# Exploring an antibody interface with a YCII-related protein

The target is a YCII-related domain-containing protein from Pseudomonadota: MLYAVLFTDNLQSASARGRLMPEHLAFLHAHREHIQAAGPLLETSNEQSAGGLWLVEADSADRVLQLVHDDPFWPSGLRESFRILQWRQVFVRDSNGSIA

The starting binder is an antibody Fv with heavy and light chains: VH: QVQLQETGGGLVQPGASMKLSCKASGFTFTSYIMYWVRQRPGQGLEWVAWIFPFDGDSDYNDKVKGRATITRDTSSNTAYLQMSSLTSEDTAVYYCARYKSSGLYWGQGTTVTVSS VL: DIVLTQTPLTLPVSPGQRATISCRASQSLLLNNVNYLQWYQQKPGQPPKLLVYWANRLESGVPARFSGSGSGTDFTLTIHPVEPEDFATYFCQQLNRTTLTFGGGTKLEIK

Predicted starting complex, target first:
Amino acid sequence: MLYAVLFTDNLQSASARGRLMPEHLAFLHAHREHIQAAGPLLETSNEQSAGGLWLVEADSADRVLQLVHDDPFWPSGLRESFRILQWRQVFVRDSNGSIA
Amino acid sequence: QVQLQETGGGLVQPGASMKLSCKASGFTFTSYIMYWVRQRPGQGLEWVAWIFPFDGDSDYNDKVKGRATITRDTSSNTAYLQMSSLTSEDTAVYYCARYKSSGLYWGQGTTVTVSS
Amino acid sequence: DIVLTQTPLTLPVSPGQRATISCRASQSLLLNNVNYLQWYQQKPGQPPKLLVYWANRLESGVPARFSGSGSGTDFTLTIHPVEPEDFATYFCQQLNRTTLTFGGGTKLEIK
Repeated sequence: MLYAVLFTDNLQSASARGRLMPEHLAFLHAHREHIQAAGPLLETSNEQSAGGLWLVEADSADRVLQLVHDDPFWPSGLRESFRILQWRQVFVRDSNGSIA
Repeated sequence: QVQLQETGGGLVQPGASMKLSCKASGFTFTSYIMYWVRQRPGQGLEWVAWIFPFDGDSDYNDKVKGRATITRDTSSNTAYLQMSSLTSEDTAVYYCARYKSSGLYWGQGTTVTVSS
Repeated sequence: DIVLTQTPLTLPVSPGQRATISCRASQSLLLNNVNYLQWYQQKPGQPPKLLVYWANRLESGVPARFSGSGSGTDFTLTIHPVEPEDFATYFCQQLNRTTLTFGGGTKLEIK
């Protein structure tokens, strides 16, 4: 099943992002079988941080919840909150091959 | 598999110092907060200190602030707890524990006895 | 700090019966629809063993006779039926981020 995770970040912990980014990226890579895409969201009006988004393939929402809590961004307090949503894709653009 | 091995316990005299070690294996050491938790004889569990091995950020229980230092060595995957000015109140089994998914995964513990 | 109060302190039960252990938090442990409350079993001379995380999720390898329930400030560990190997001390624990506290424990004793 495919899930979307929407994060709201803690503005008071913004300095921790730079320190933790290498370990956060290593975490994402280590879990790439599940975490299909991840990145920051930005406000379109002023490009200020608007949290983050993950797309996660997992057998259950509980698996996604474990991933959220195992990311260094969580115990550090950088993530203020999250919302896990199952994404039922109605439309996916056709692809005729693997990207190597 | 995930293993935590505490060492450094034993008999110490009041006023002395101790240094405990927790050797970690089977997981990415820098990715998980590590705790030291103690249990006095016949009593419950009490948090002592935590460290995030990635950046060394740490904090202490107020009962040990000023005489406890938690450190880590990322090259040997080892966390350390050093305490000074030991009293009989510090006699306990000391556990290290790894944080994962809001749960703790514990080592076997090392016993510190501060004899008066 | 968040205080966790367990009741009862000692719970005598017979094998085959139901055991119910309560944990009350001084503040709500509910955040993002998750209750940050764990349960551990500890036998003499052994480290604590995780039974339940996030109030009601059973840890892998833990028998189905263990269950957790509750939300906010009031939580319950239920053992049904109690087996002879279940006589031990049980602790609740909260861990949200780095904030860590334990309940005082409940000793489950053979009646």

The site is mostly helical, taking in target residues from R19 to A30 and from D62 to S76, along with a loop (G77, R79) and a strand (E80 to F82). Each chain is numbered sequentially, without an antibody numbering scheme. All structures and binding outcomes here are computer predictions, not measurements.

## Heavy Y99W

What happens when heavy Y99, in CDR-H3, becomes tryptophan? Computed binding goes down sharply. The tyrosine rests against target P75, whereas the mutant cannot be placed reliably on the target. The larger ring may not fit, and the starting design remains the running best.

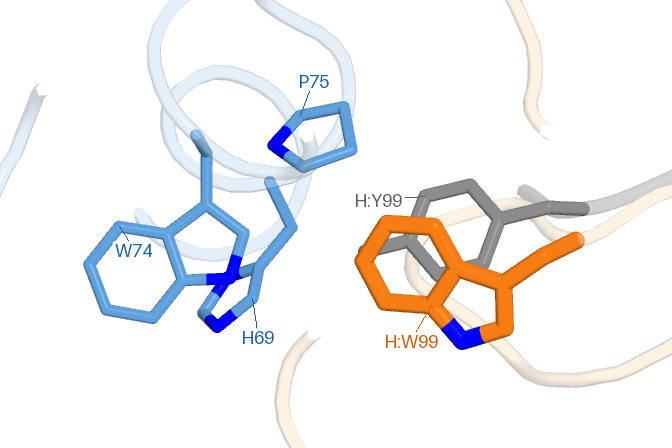
Heavy Y99W near target H69, W74 and P75, with the old side chain gray, the new one orange and target residues blue. In every panel, a dashed line is a polar contact in that particular model; the text goes by what most predictions agree on, which may be fewer bonds.

## Light N32S

Does it matter if light N32, in CDR-L1, shrinks to serine? Computed binding is essentially unchanged. Serine keeps the packing and backbone hydrogen bond with target F82 but loses touch with target S81. Elsewhere, light R97 gains packing while heavy S101 and light R57 each give up an interaction. Either small polar residue seems to serve, and asparagine stays.

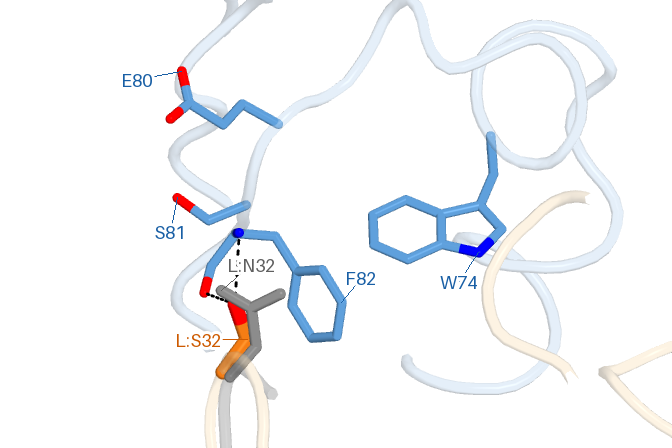
Light N32S beside target W74, E80, S81 and F82.

## Heavy S102T

How does threonine fare in place of heavy S102, in CDR-H3? Computed binding goes down. The serine only grazes target H69, and the mutant's placement is uncertain. That faint contact does not explain the drop, and serine is kept.

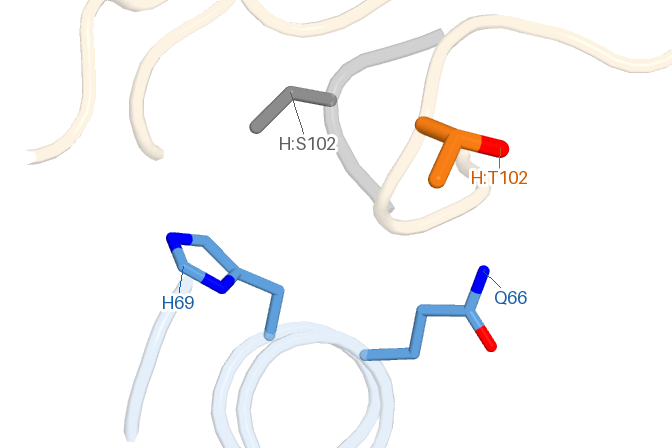
Heavy S102T, overlaid on the earlier design's pose, near target Q66 and H69.

## Light Y36G

What does glycine do at light Y36, in CDR-L1? Computed binding goes down steeply. Tyrosine lies against target H69 and hydrogen-bonds to it. Glycine has no side chain for either job, which probably explains why no dependable binding mode emerges. Tyrosine stays.

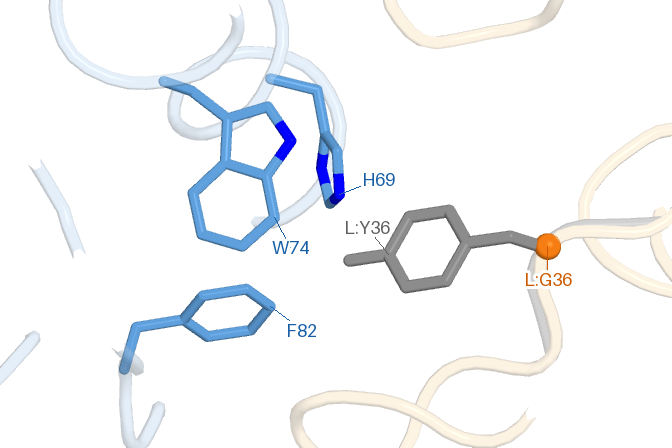
Light Y36G, overlaid on the earlier design's pose, near target H69, W74 and F82.

## Light R97I

What follows from swapping light R97, in CDR-L3, for isoleucine? Computed binding goes far down. Arginine leans on target W74 and hydrogen-bonds to the backbone of target R79 and E80. The mutant's position is unresolved, plausibly because isoleucine lacks both the reach and the hydrogen-bond donors. The substitution is dropped.

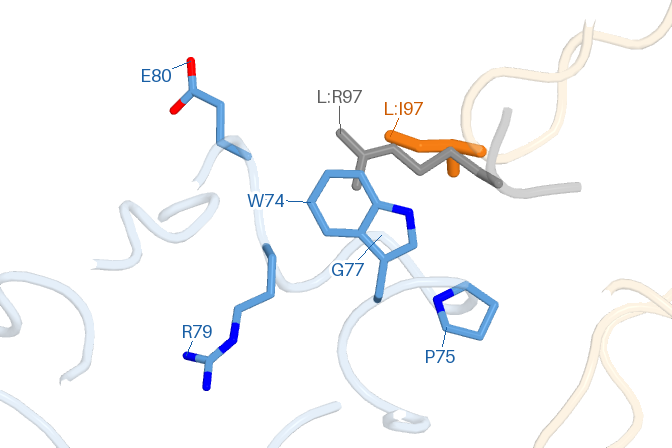
Light R97I among target W74, P75, G77, R79 and E80.

## Light Y36F

And if light Y36 becomes phenylalanine? Again computed binding goes down sharply, with no trustworthy pose. The ring survives and only the hydroxyl is missing. Together with the glycine mutant, this suggests that the hydrogen bond to target H69 is needed, so tyrosine remains.

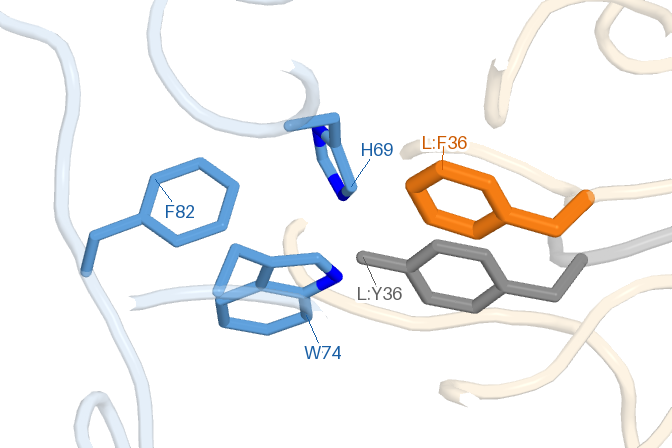
Light Y36F beside target H69, W74 and F82.

## Heavy D57W

What is the effect of tryptophan at heavy D57, in CDR-H2? Computed binding goes up. Aspartate has no lasting contact with the target, while tryptophan reaches target P75 and S76. Its broad ring probably helps by covering otherwise unused surface. This mutant becomes the running best.

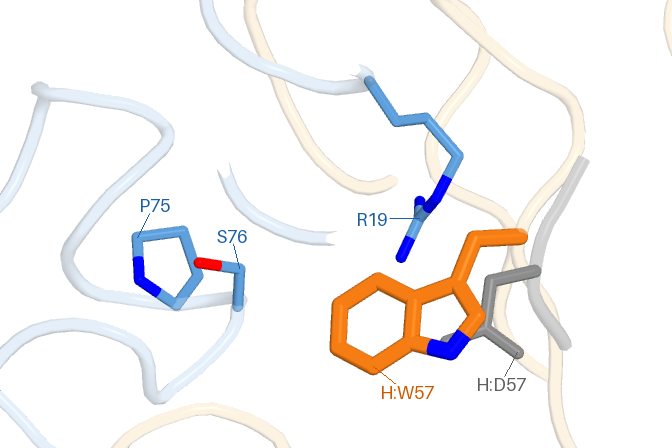
Heavy D57W near target R19, P75 and S76.

## Light L95F

How does the running best respond to phenylalanine at light L95, in CDR-L3? Computed binding goes a long way down. Leucine makes no persistent target contact and the mutant cannot be positioned with confidence, so contacts offer no explanation. The ring might disturb the antibody's own packing. Leucine is retained.

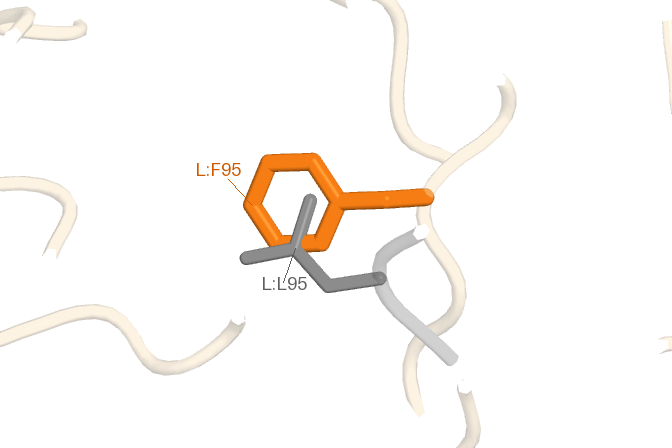
Light L95F, with no target residue close enough to be drawn.

## Heavy S31N and heavy Y99F

What if heavy S31, in CDR-H1, becomes asparagine while heavy Y99 becomes phenylalanine? Computed binding goes down heavily. In the running best, the serine hydrogen-bonds to target E23, and the tyrosine both touches target P75 and hydrogen-bonds to the backbone of target H69. The mutant has no reliable pose. Losing the tyrosine hydroxyl could matter, but the effects cannot be separated, and neither substitution is kept.

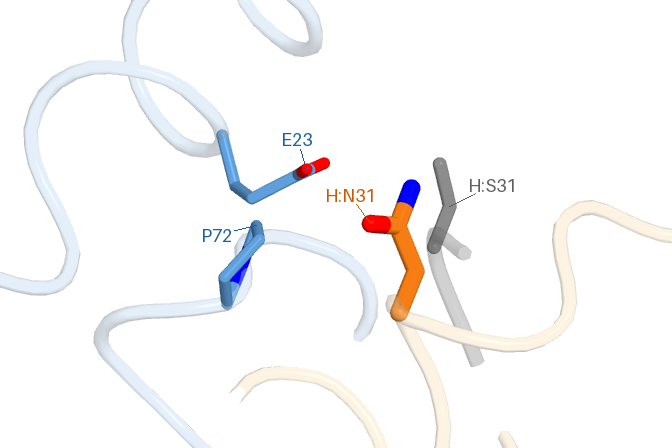
Heavy S31N near target E23 and P72.

## Heavy Y99A

Where does alanine at heavy Y99 lead? Computed binding goes down sharply, and the placement is again doubtful. Alanine offers neither a ring for target P75 nor a hydroxyl for the backbone of target H69. Read alongside the other substitutions here, this suggests that tyrosine's particular shape and polar tip suit the position, and it stays.

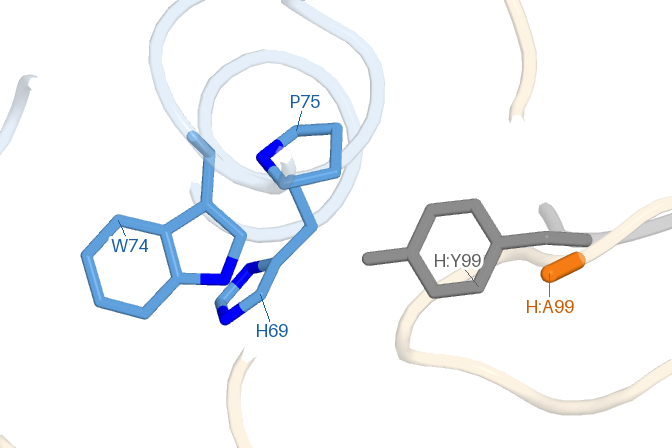
Heavy Y99A, overlaid on the earlier design's pose, near target H69, W74 and P75.

## Light W54Y

What comes of changing light W54, in CDR-L2, to tyrosine? Computed binding goes far down. Tryptophan spreads across target L65, Q66 and H69, whereas the mutant finds no convincing fit. A smaller ring presumably cannot cover this helical face as well, and tryptophan is kept.

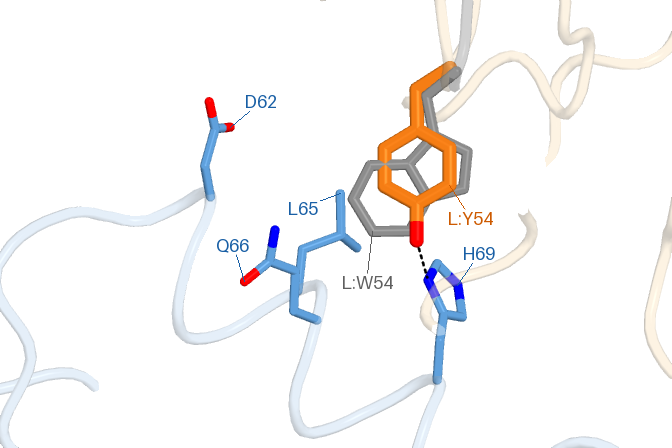
Light W54Y beside target D62, L65, Q66 and H69.

## Heavy S31N and light Y53T

How does heavy S31N do when paired with threonine at light Y53, a framework position? Computed binding goes down. Asparagine merely brushes target E23 and P72, losing serine's hydrogen bond to E23. Threonine loses tyrosine's hydrogen bond to target Q66, although light R57 now rests against that glutamine. Either loss could be responsible, and both substitutions are discarded.

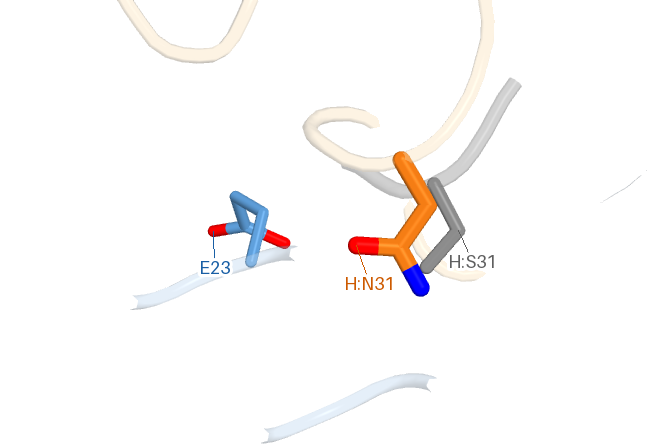
Heavy S31N next to target E23.

## Light V34E

What does glutamate bring to light V34, in CDR-L1? Computed binding goes down steeply. Valine sits against target L65, a hydrophobic pairing, while the mutant's pose is uncertain. Burying a charge beside leucine is likely to be costly, so valine remains.

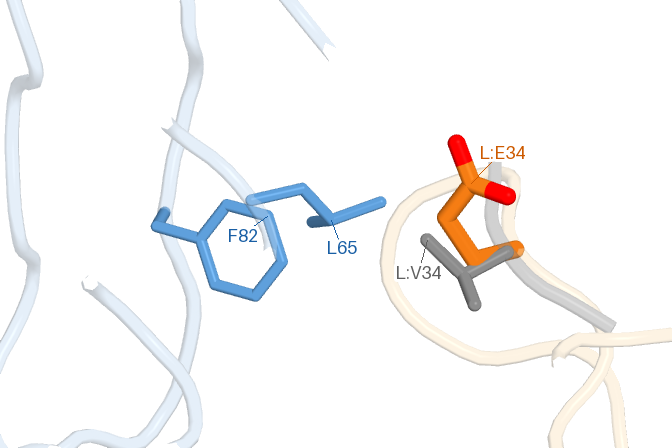
Light V34E near target L65 and F82.

## Heavy F54I and light T98M

What happens with isoleucine at heavy F54, in CDR-H2, plus methionine at light T98, in CDR-L3? Computed binding goes up. Isoleucine preserves phenylalanine's packing against target P22 and E23 and adds a hydrogen bond from its backbone to E23. Where threonine hardly reaches target P75, methionine settles against it and forms a backbone-to-backbone hydrogen bond.

The neighbors shift too. Heavy F52 meets target S76, heavy W57 meets target R19, and the heavy D55 backbone bonds to target E23. Meanwhile heavy S31 loses its bond to E23, and light R57 its packing against target D62. Neither substitution can be credited alone, and both enter the running best.

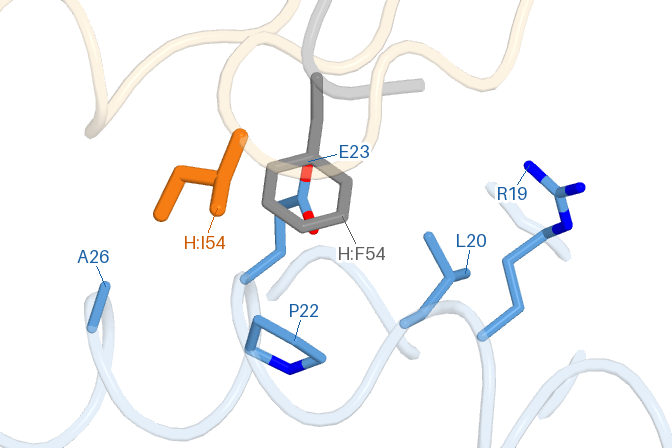
Heavy F54I among target R19, L20, P22, E23 and A26.

## Light Y53W

How does tryptophan compare with tyrosine at light Y53? Computed binding goes down. The hydrogen bond to target Q66 gives way to simple packing, and light N32 loses its bond to the backbone of target F82. The earlier threonine also lacks the Q66 bond, which hints that this interaction is useful. Tyrosine stays.

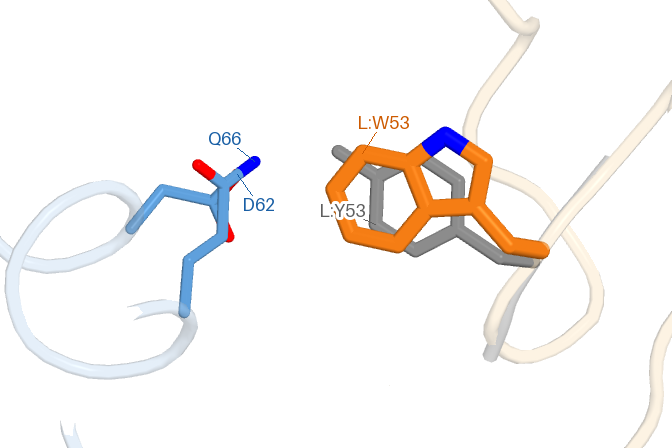
Light Y53W near target D62 and Q66.

## Heavy D55S

What results when heavy D55, in CDR-H2, becomes serine? Computed binding goes up. Aspartate's salt bridge and packing with target R19 disappear, but serine keeps the backbone hydrogen bond to target E23 and adds another through its hydroxyl. A neutral donor probably suits that glutamate better than a nearby negative charge. This mutant becomes the running best.

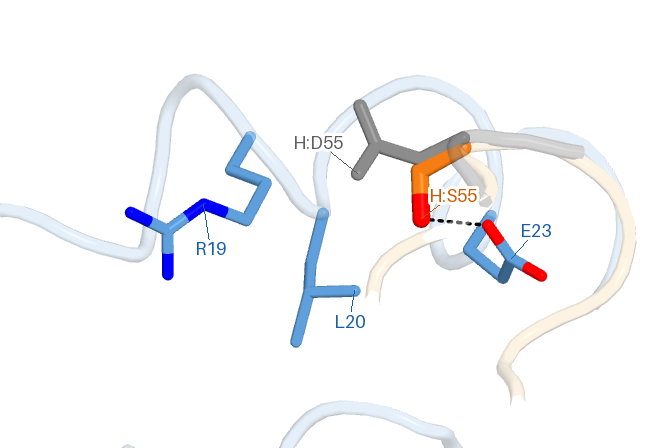
Heavy D55S beside target R19, L20 and E23.

## Heavy K100P

What does proline do at heavy K100, in CDR-H3? Computed binding goes down sharply. Lysine's salt bridge to target D70 is reduced to packing, and heavy S101 loses its backbone hydrogen bond to the same aspartate. Proline removes the charge and probably distorts the loop too, so lysine is retained.

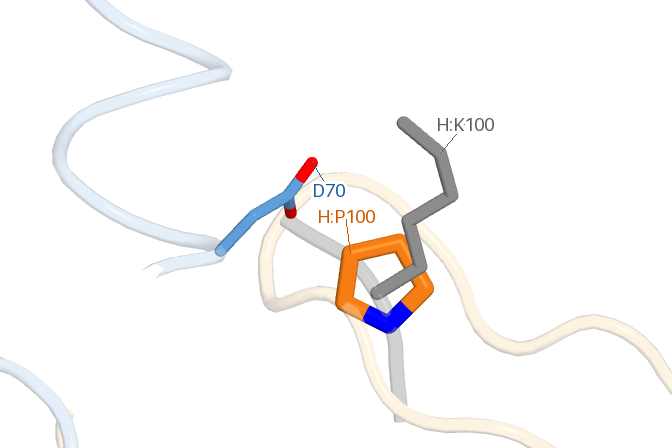
Heavy K100P next to target D70.

## What this target wants from a binder

The best design overall carries heavy F54I, D55S and D57W with light T98M: VH: QVQLQETGGGLVQPGASMKLSCKASGFTFTSYIMYWVRQRPGQGLEWVAWIFPISGWSDYNDKVKGRATITRDTSSNTAYLQMSSLTSEDTAVYYCARYKSSGLYWGQGTTVTVSS VL: DIVLTQTPLTLPVSPGQRATISCRASQSLLLNNVNYLQWYQQKPGQPPKLLVYWANRLESGVPARFSGSGSGTDFTLTIHPVEPEDFATYFCQQLNRMTLTFGGGTKLEIK

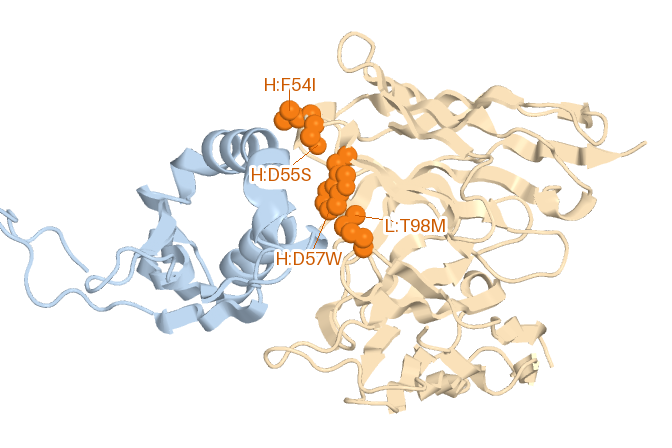
The final complex, with the target pale blue, the binder pale orange and side chains that differ from the start shown as orange spheres.

Its computed binding is far above that of the starting design, and its interface is predicted with confidence.

Around target H69, the predictions favor aromatic residues of a specific shape: tyrosines at light 36 and heavy 99 for packing and hydrogen bonding, and tryptophan at light 54 for broad coverage. They also favor hydrophobic light V34 against target L65, light Y53 bonding to target Q66, positive heavy K100 with heavy S101 at target D70, and long, polar light R97 reaching target W74 and the backbone beyond it. Light 32 accepts asparagine or serine.

The predicted gains come from CDR-H2 and possibly CDR-L3. Tryptophan at heavy 57 covers more surface, and serine at heavy 55 gives target E23 a neutral donor. Isoleucine at heavy 54 and methionine at light 98 are favored as a pair.

The predictions argue against removing or resizing the central aromatics, stripping the hydroxyl from light Y36, placing a negative charge at light 34, or replacing heavy K100 and light R97 with nonpolar residues. They also disfavor added bulk at heavy S102 and light L95, even though those positions make little or no contact with the target.